The target is an integrase catalytic domain-containing protein.

Target sequence: MISERPAEVEDRAVPGHWEGDLLMGRRQTAIGTLVERHTRYVMLFPLPDGNTAEAVRNQLAETVQRLPDHLWQSLTWDQGKEMAQHVQFSIDTGVDVYFCDPRSPWQRGSNENTNGLLRQYFPKGTDMSKLTQADLDQAAYSLNTRPRQTLSWMTPSDKLAEALR

Starting minibinder sequence: SRERRRRELTGQLQHRFNIIEGLYERAEIAGARFRASGSDADRRVKEAAERAHFEYLYGAVPDMNRKARELHALQ

Folding the sequences together gives this model.
């Protein structure tokens, strides 16, 4: 019998499956990162009210509204406390939420790659609390218009446009 | 009725949240004890508590997602 396995481990062929993470800066400041596994499309959000689970949930729910609903099927997050916050996000958005198995660290590979690229724009030691949504959108746009070898030299925005059709 | 169904689903989810958060807290407490002692006995308690938390959480995810989607549809 197959164990219950979150969809996030699976096949990058189907759009709608996102990985969420925080990119940490100076003095425990952070921004939120979302990477779509099929397209590598990146969305970033600021955390003006801090990085508590509630603050992250609020900003995450707002960010989900920036794309059509059918592009949001699941979100994989770290295992965590404050489960009510994660499920409230799911109630608010209709997006399924999954958590990484701590015994399977490879489940988070897309965010690790993207966080590395983001360090070119936000080096360690950056005060993330000073970044606006406009600052973050500019960095995301740069990554989303960069041809990627893993996408046969298409850009994440190109791949996302295919999913919107 | 929609309102009765919403209350039922919310209560069922709250029950799961209480279990999950209790298991998480037990794992945190056991972890702190192991970090303080370094003993093999405390390590085993920590690992058992972490396993109990993860196993419950992982098994509950499909049901919680289904209930959350139903609540989403009910507004």

All structures and effects on binding here are computed, not measured, and reflect how a model judges the interface.

The first mutant, Met64Phe in the binder's second helix, shows improved predicted binding. The methionine reaches only target Met83, whereas the ring covers both Met83 and Val87, presumably filling this hydrophobic patch better in the starting background. The mutant becomes the template, the best design so far, on which further replacements are made.

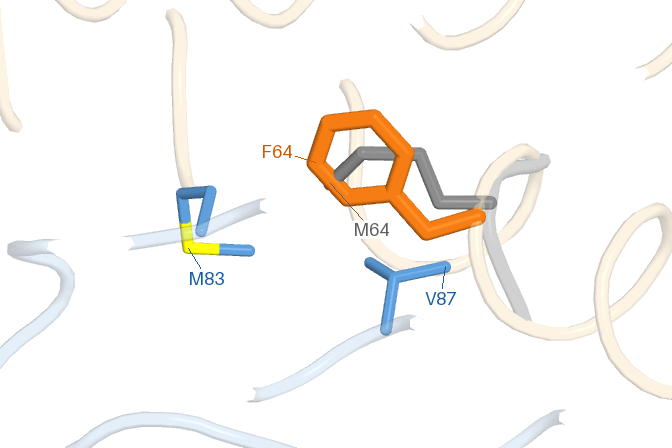
Met64Phe, with the old side chain in gray, the new one in orange, and target Met83 and Val87 in blue. Throughout, dashed lines are the polar contacts of just the one model drawn; a bond that most other predictions lack is treated as absent in the text.

As a variant of the template, Phe17Ile with Glu21Asp is predicted to be a stronger binder. Both sit in the first helix. Ile17 keeps the ring's contacts with target Met83, Ala84 and Val87, while Asp21 hydrogen-bonds to the Met83 backbone, where the longer glutamate had no steady partner. Binder His53 also gains a bond to the backbone of target Gly80. The two replacements cannot be credited separately, and both go forward.

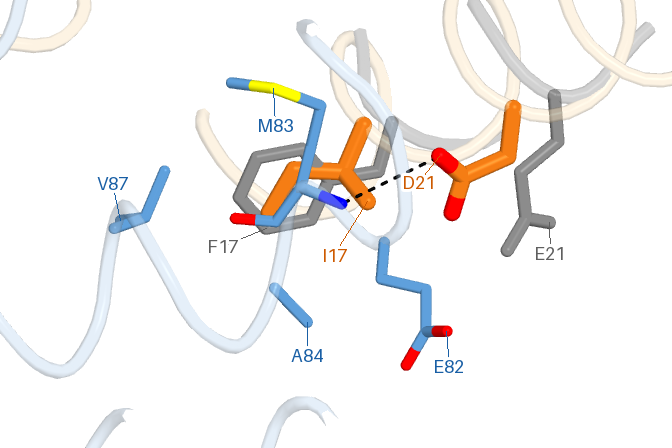
Phe17Ile and Glu21Asp beside target Glu82, Met83, Ala84 and Val87.

For the mutant combining Leu57Gln, Tyr58Phe and Leu71Ser in the second helix, binding probably deteriorates sharply. Leu57 spans target Gly80, Met83 and Phe99, but glutamine keeps only Phe99, and binder Ile17 and Ile20 also let go of Met83. Phe58 meets target Met1, and Ser71 stays against target Ile91. Thinner hydrophobic cover around Met83 is a plausible cause, and the template stands.

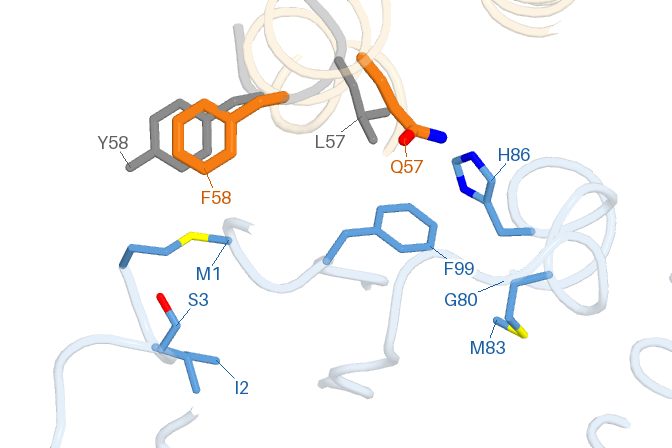
Tyr58Phe and Leu57Gln with target Met1, Gly80, Met83 and Phe99.

With Phe54Lys and Arg69Leu, the computed result is a large loss of binding relative to the template. In the template, Phe54 rests on target Cys100, Asp101 and Pro102, and Arg69 forms a salt bridge with target Asp96. The mutant cannot be placed reliably, so we can only infer that giving up a packing ring and a charge pair together is too costly.

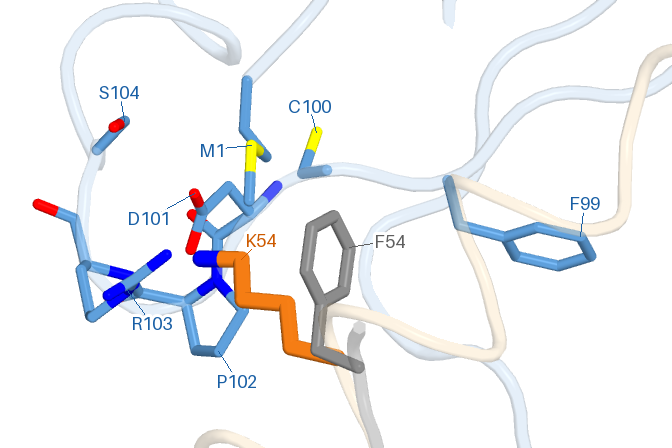
Phe54Lys laid onto the template's pose, near target Cys100, Asp101 and Pro102.

If the binder takes on Arg51Phe, its engagement with the target will likely be preserved. This second-helix arginine only grazes target Arg103, and phenylalanine packs against it. Removing a like charge and adding a contact looks attractive, yet brings no clear benefit, so the template keeps Arg51.

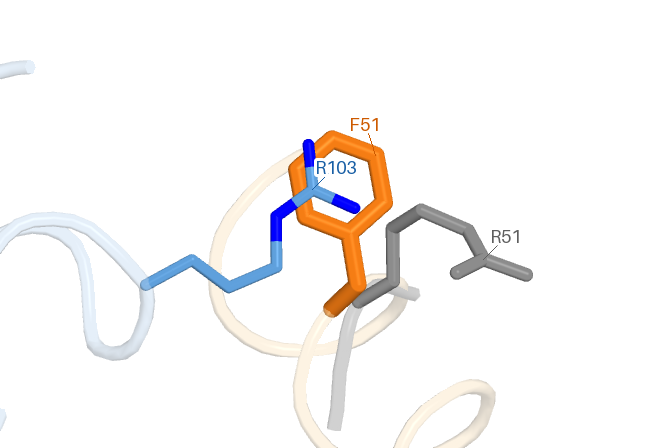
Arg51Phe next to target Arg103.

Per the model, Leu13Asp with Gln75Ile probably impairs recognition severely. In the template, first-helix Leu13 lies against target Val87, and the terminal Gln75 hydrogen-bonds to the backbone of target Ile91. No trustworthy pose emerges for the mutant. A carboxylate should suit the valine poorly and an isoleucine side chain cannot hydrogen-bond, so either could contribute; neither is kept.

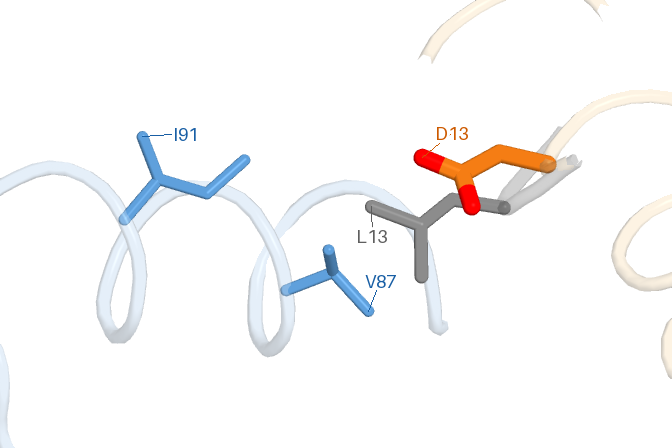
Leu13Asp laid onto the template's pose, with target Val87 and Ile91.

The mutant carrying Arg51Phe, Glu55Asp and Phe64Met shows improved binding in the prediction. Phe51 lies against target Pro102 and Arg103, and one turn along, Asp55 forms a salt bridge with Arg103, where glutamate made no lasting contact. The restored Met64 merely brushes target Met83 and Val87. Since Arg51Phe alone was neutral, the new charge pair is a tempting explanation, but its effect is not isolated. All three replacements enter the template.

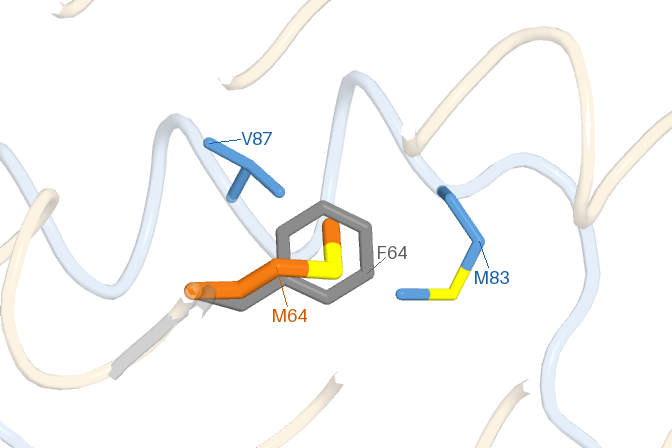
Phe64Met beside target Met83 and Val87.

The combination of Phe51Glu, Asn65Lys and His72Thr is predicted to make a far weaker binder than this template, and its position on the target is uncertain. Template Asn65 hydrogen-bonds to the backbone of target Val97, and His72 to that of target Ile91 and Asp92. Such bonds depend on reach and geometry, which lysine and threonine probably fail to match. The ring against target Pro102 is removed too, so the blame cannot be divided.

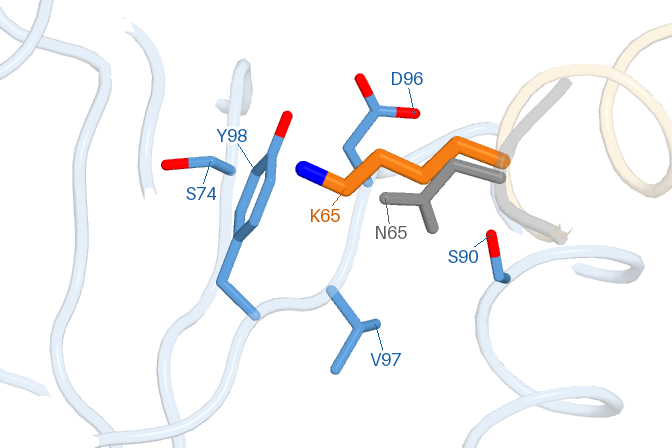
Asn65Lys laid onto the template's pose, near target Asp96, Val97 and Tyr98.

For the Tyr58Leu, Asn65Leu and Gln75Ile mutant, modelled binding deteriorates greatly. None of the new aliphatic side chains finds a steady partner, so Tyr58's packing against target Ser3 and Glu4 and Asn65's bond to target Val97 go unreplaced. The binder shifts, taking its Asp21 off target Glu82 and Met83 and its Val61 off target Phe99. This fits the idea that Asn65 helps hold the helix in register, without proving it.

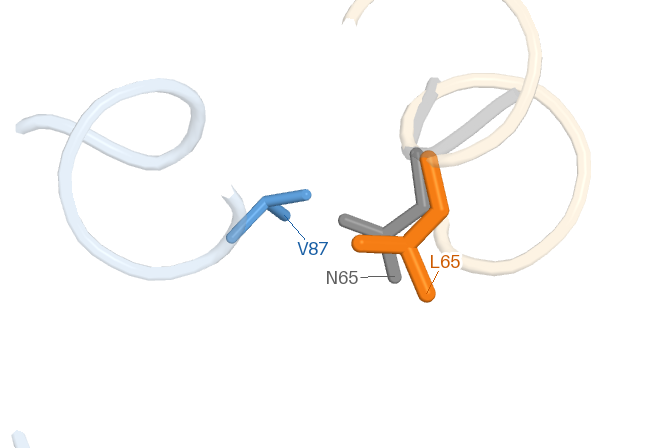
Asn65Leu with target Val87, the old binder laid onto the new pose.

With Phe51Asn, the computed result for binding is parity with the template. The small amide leaves target Pro102 and scarcely reaches Arg103, which suggests that the ring's packing there adds little. The template retains Phe51.

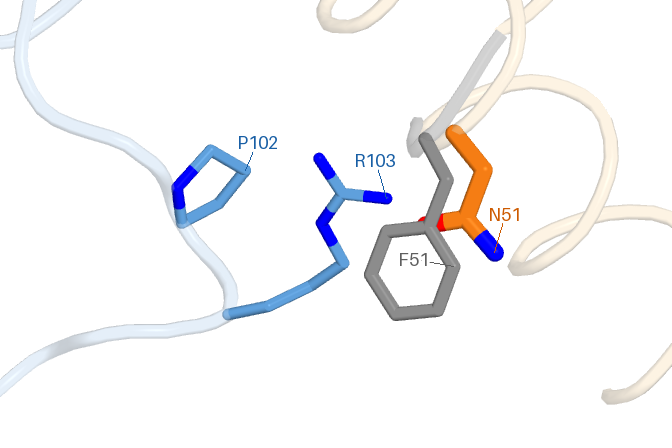
Phe51Asn beside target Pro102 and Arg103.

If the binder takes on Phe54Tyr and Leu57Asp, its engagement is expected to be impaired. Tyr54 hydrogen-bonds to the backbone of target Cys100, and Asp57 trades packing against target Met83 and Phe99 for bonds to Gln79 and His86. The pose moves, and binder Ile17 and Ile20 lose Met83. The added polar contacts apparently do not repay the lost hydrophobic burial.

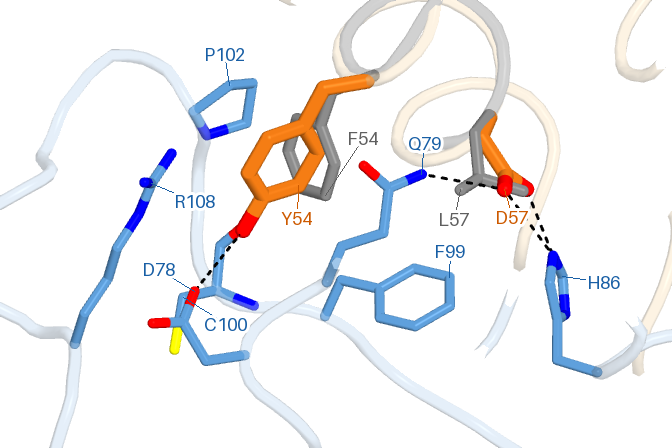
Phe54Tyr and Leu57Asp with target Gln79, His86, Phe99 and Cys100, the old binder laid onto the new pose.

Per the model, Phe54Trp probably leaves recognition intact. The indole keeps target Cys100, Asp101 and Pro102 and extends to Phe99, while binder Phe51 loses its contact with Pro102. There seems to be room for a larger aromatic on this loop but no net reward, and Phe54 stays.

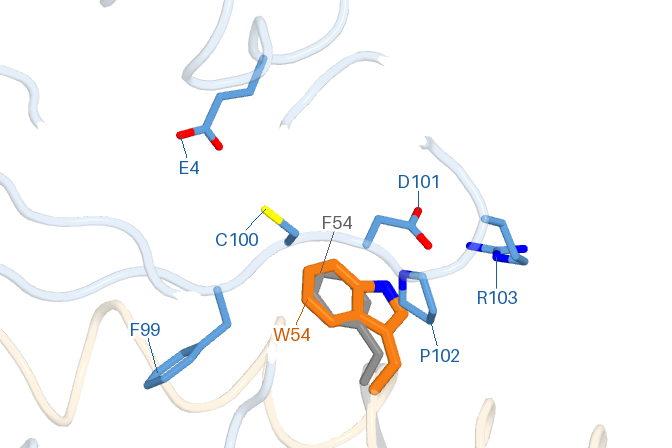
Phe54Trp against target Phe99, Cys100, Asp101 and Pro102.

The His53Thr, Val61Arg and Asn65Arg mutant shows greatly reduced predicted binding. Thr53 lacks the histidine's bond to target Gly80, and Arg61 exchanges valine's packing on target Tyr98 and Phe99 for contacts with His86 and Val97. Arg65 keeps the Val97 backbone bond and adds a salt bridge to target Glu4. Yet binder Ile17 and Ile20 again leave target Met83, perhaps because long charged side chains keep the helices from seating closely.

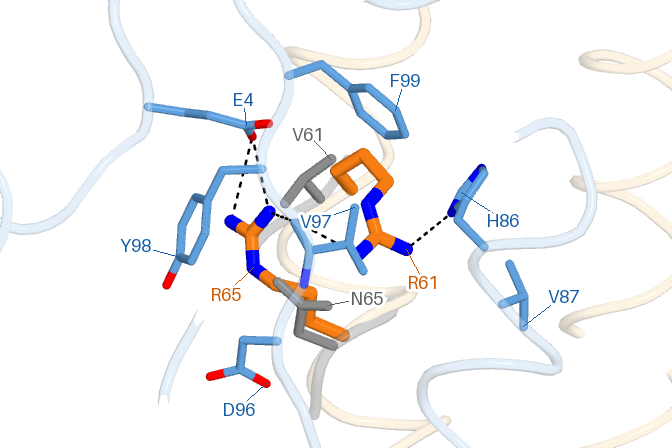
Val61Arg and Asn65Arg among target Glu4, His86, Asp96, Val97, Tyr98 and Phe99.

As a variant of the template, Arg69Gln with Leu71Gln and His72Asn is modelled as a weaker binder. Here, at the end of the second helix, the salt bridge to target Asp96 becomes a hydrogen bond. Gln71 still meets target Ile91, while Asn72 keeps the bond to Ile91 but loses the one to Asp92. A looser hold at this end may be felt further along, since binder Ile17 and Ile20 also lose target Met83.

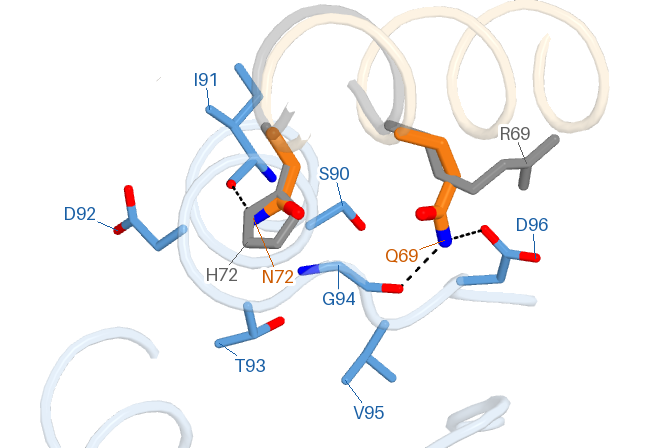
His72Asn and Arg69Gln along target Ile91, Asp92, Gly94 and Asp96.

For Tyr58His, binding is predicted to persist about unchanged. Histidine makes no steady contact where tyrosine lay against target Ser3 and Glu4, so this patch near the target's amino terminus appears dispensable. The replacement is not carried forward.

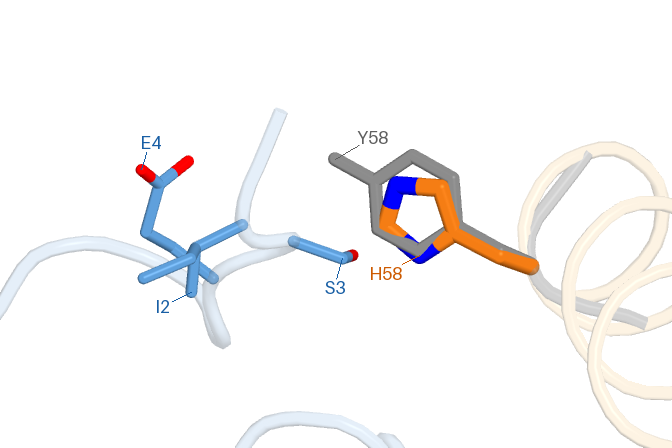
Tyr58His near target Ile2, Ser3 and Glu4.

With Leu57Gln and Leu71Met, the computed result is a loss of binding relative to the template. Met71 stays on target Ile91, but Gln57 once more holds target Phe99 without Met83. Binder Ile17 loses Met83 and Ala84, and Ile20 loses Met83. The recurrence suggests that a polar residue at 57 unsettles this hydrophobic cluster, although it is not changed alone here either.

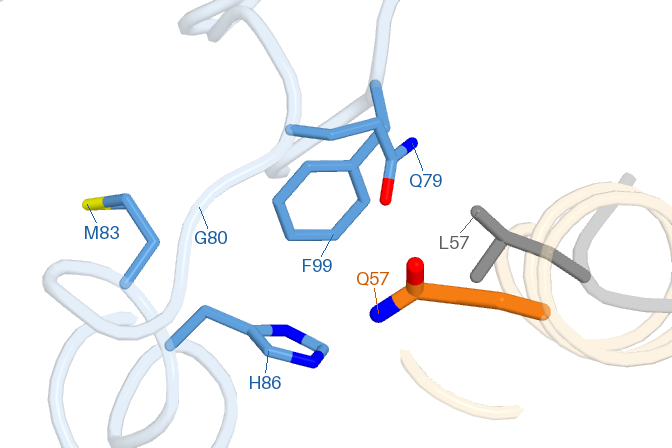
Leu57Gln with target Gly80, Met83, His86 and Phe99.

If the binder takes on Tyr24Arg, Glu50Asp and Arg69Leu, its engagement is predicted to suffer. In the first helix, Arg24 remains against target Lys81, now pairing like charges, and lacks tyrosine's hydrogen bond to target Gln79. Leu69 cannot form the salt bridge to target Asp96, while position 50 had little contact to lose. Binder Asp21 also releases target Glu82 and Met83, and new bonds from binder Tyr58 to the target backbone seem not to compensate.

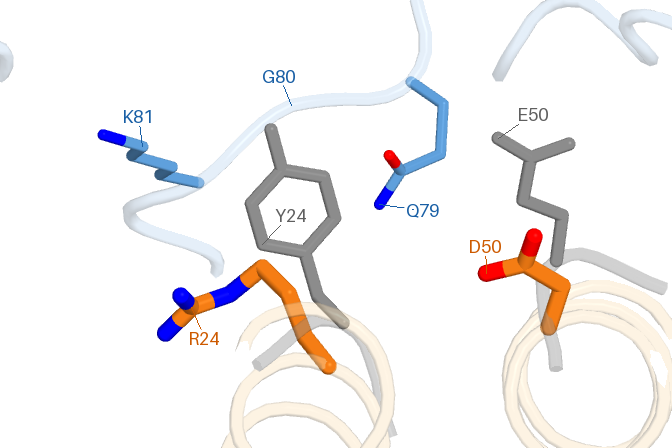
Tyr24Arg and Glu50Asp with target Gln79, Gly80 and Lys81.

Per the model, Tyr58Thr probably leaves recognition as it was. Like histidine, threonine gives up target Ser3 and Glu4 at no evident cost, and the template is unchanged.

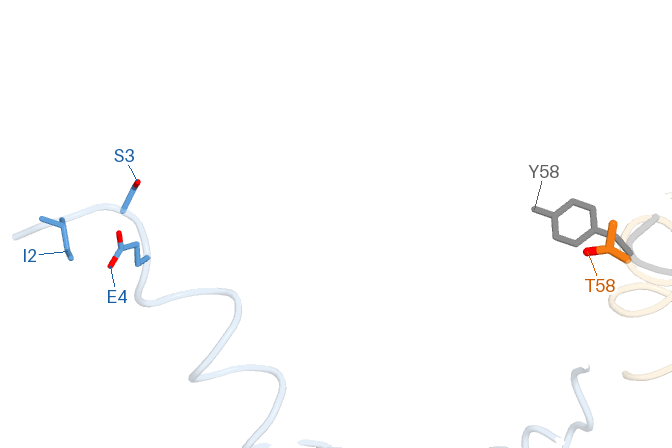
Tyr58Thr near target Ile2, Ser3 and Glu4.

The best design overall is the template formed by the Arg51Phe, Glu55Asp and Phe64Met mutant. It differs from the start by Phe17Ile, Glu21Asp, Arg51Phe and Glu55Asp, has a confidently modelled interface, and is predicted to bind far better.

Final sequence: SRERRRRELTGQLQHRINIIDGLYERAEIAGARFRASGSDADRRVKEAAEFAHFDYLYGAVPDMNRKARELHALQ

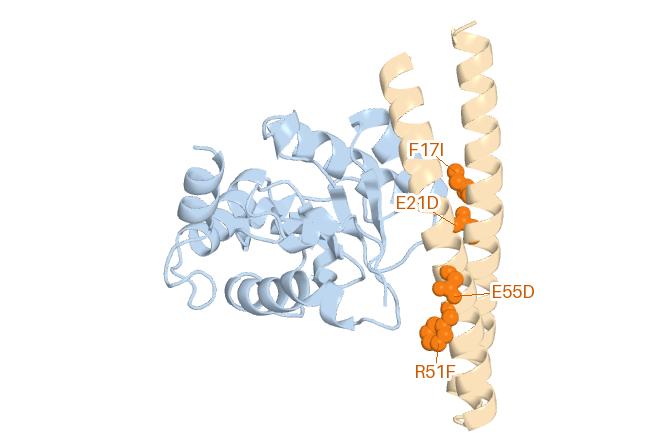
The whole final complex, with the target in pale blue, the binder in pale orange, and side chains that differ from the start as orange spheres.

Against this target, the predictions favor a hydrophobic centre. Binder Leu13, Ile17, Ile20 and Leu57 cover the target helix at Met83, Ala84 and Val87, binder Val61 lies on the strand at Tyr98 and Phe99, and binder Ala68 and Leu71 meet target Ile91. An aromatic at binder position 54, phenylalanine or tryptophan, suits the target loop from Cys100 to Pro102.

Around that centre they favor polar side chains of suitable reach. Binder Asp21, His53, Asn65 and His72 bond to the target backbone, and Tyr24 to target Gln79, while binder Asp55 and Arg69 pair with target Arg103 and Asp96, respectively. Binder positions 51 and 58 tolerate varied side chains, and at 64 phenylalanine helps the starting design although the best one has methionine.

The predictions disfavor polar or charged residues at binder positions 13, 57 and 61, and giving up Asn65, Arg69 or His72, though these readings rest on mutants with several replacements. The most consistent warning is lost packing around target Met83, which accompanies weaker predicted binding even when new hydrogen bonds form elsewhere.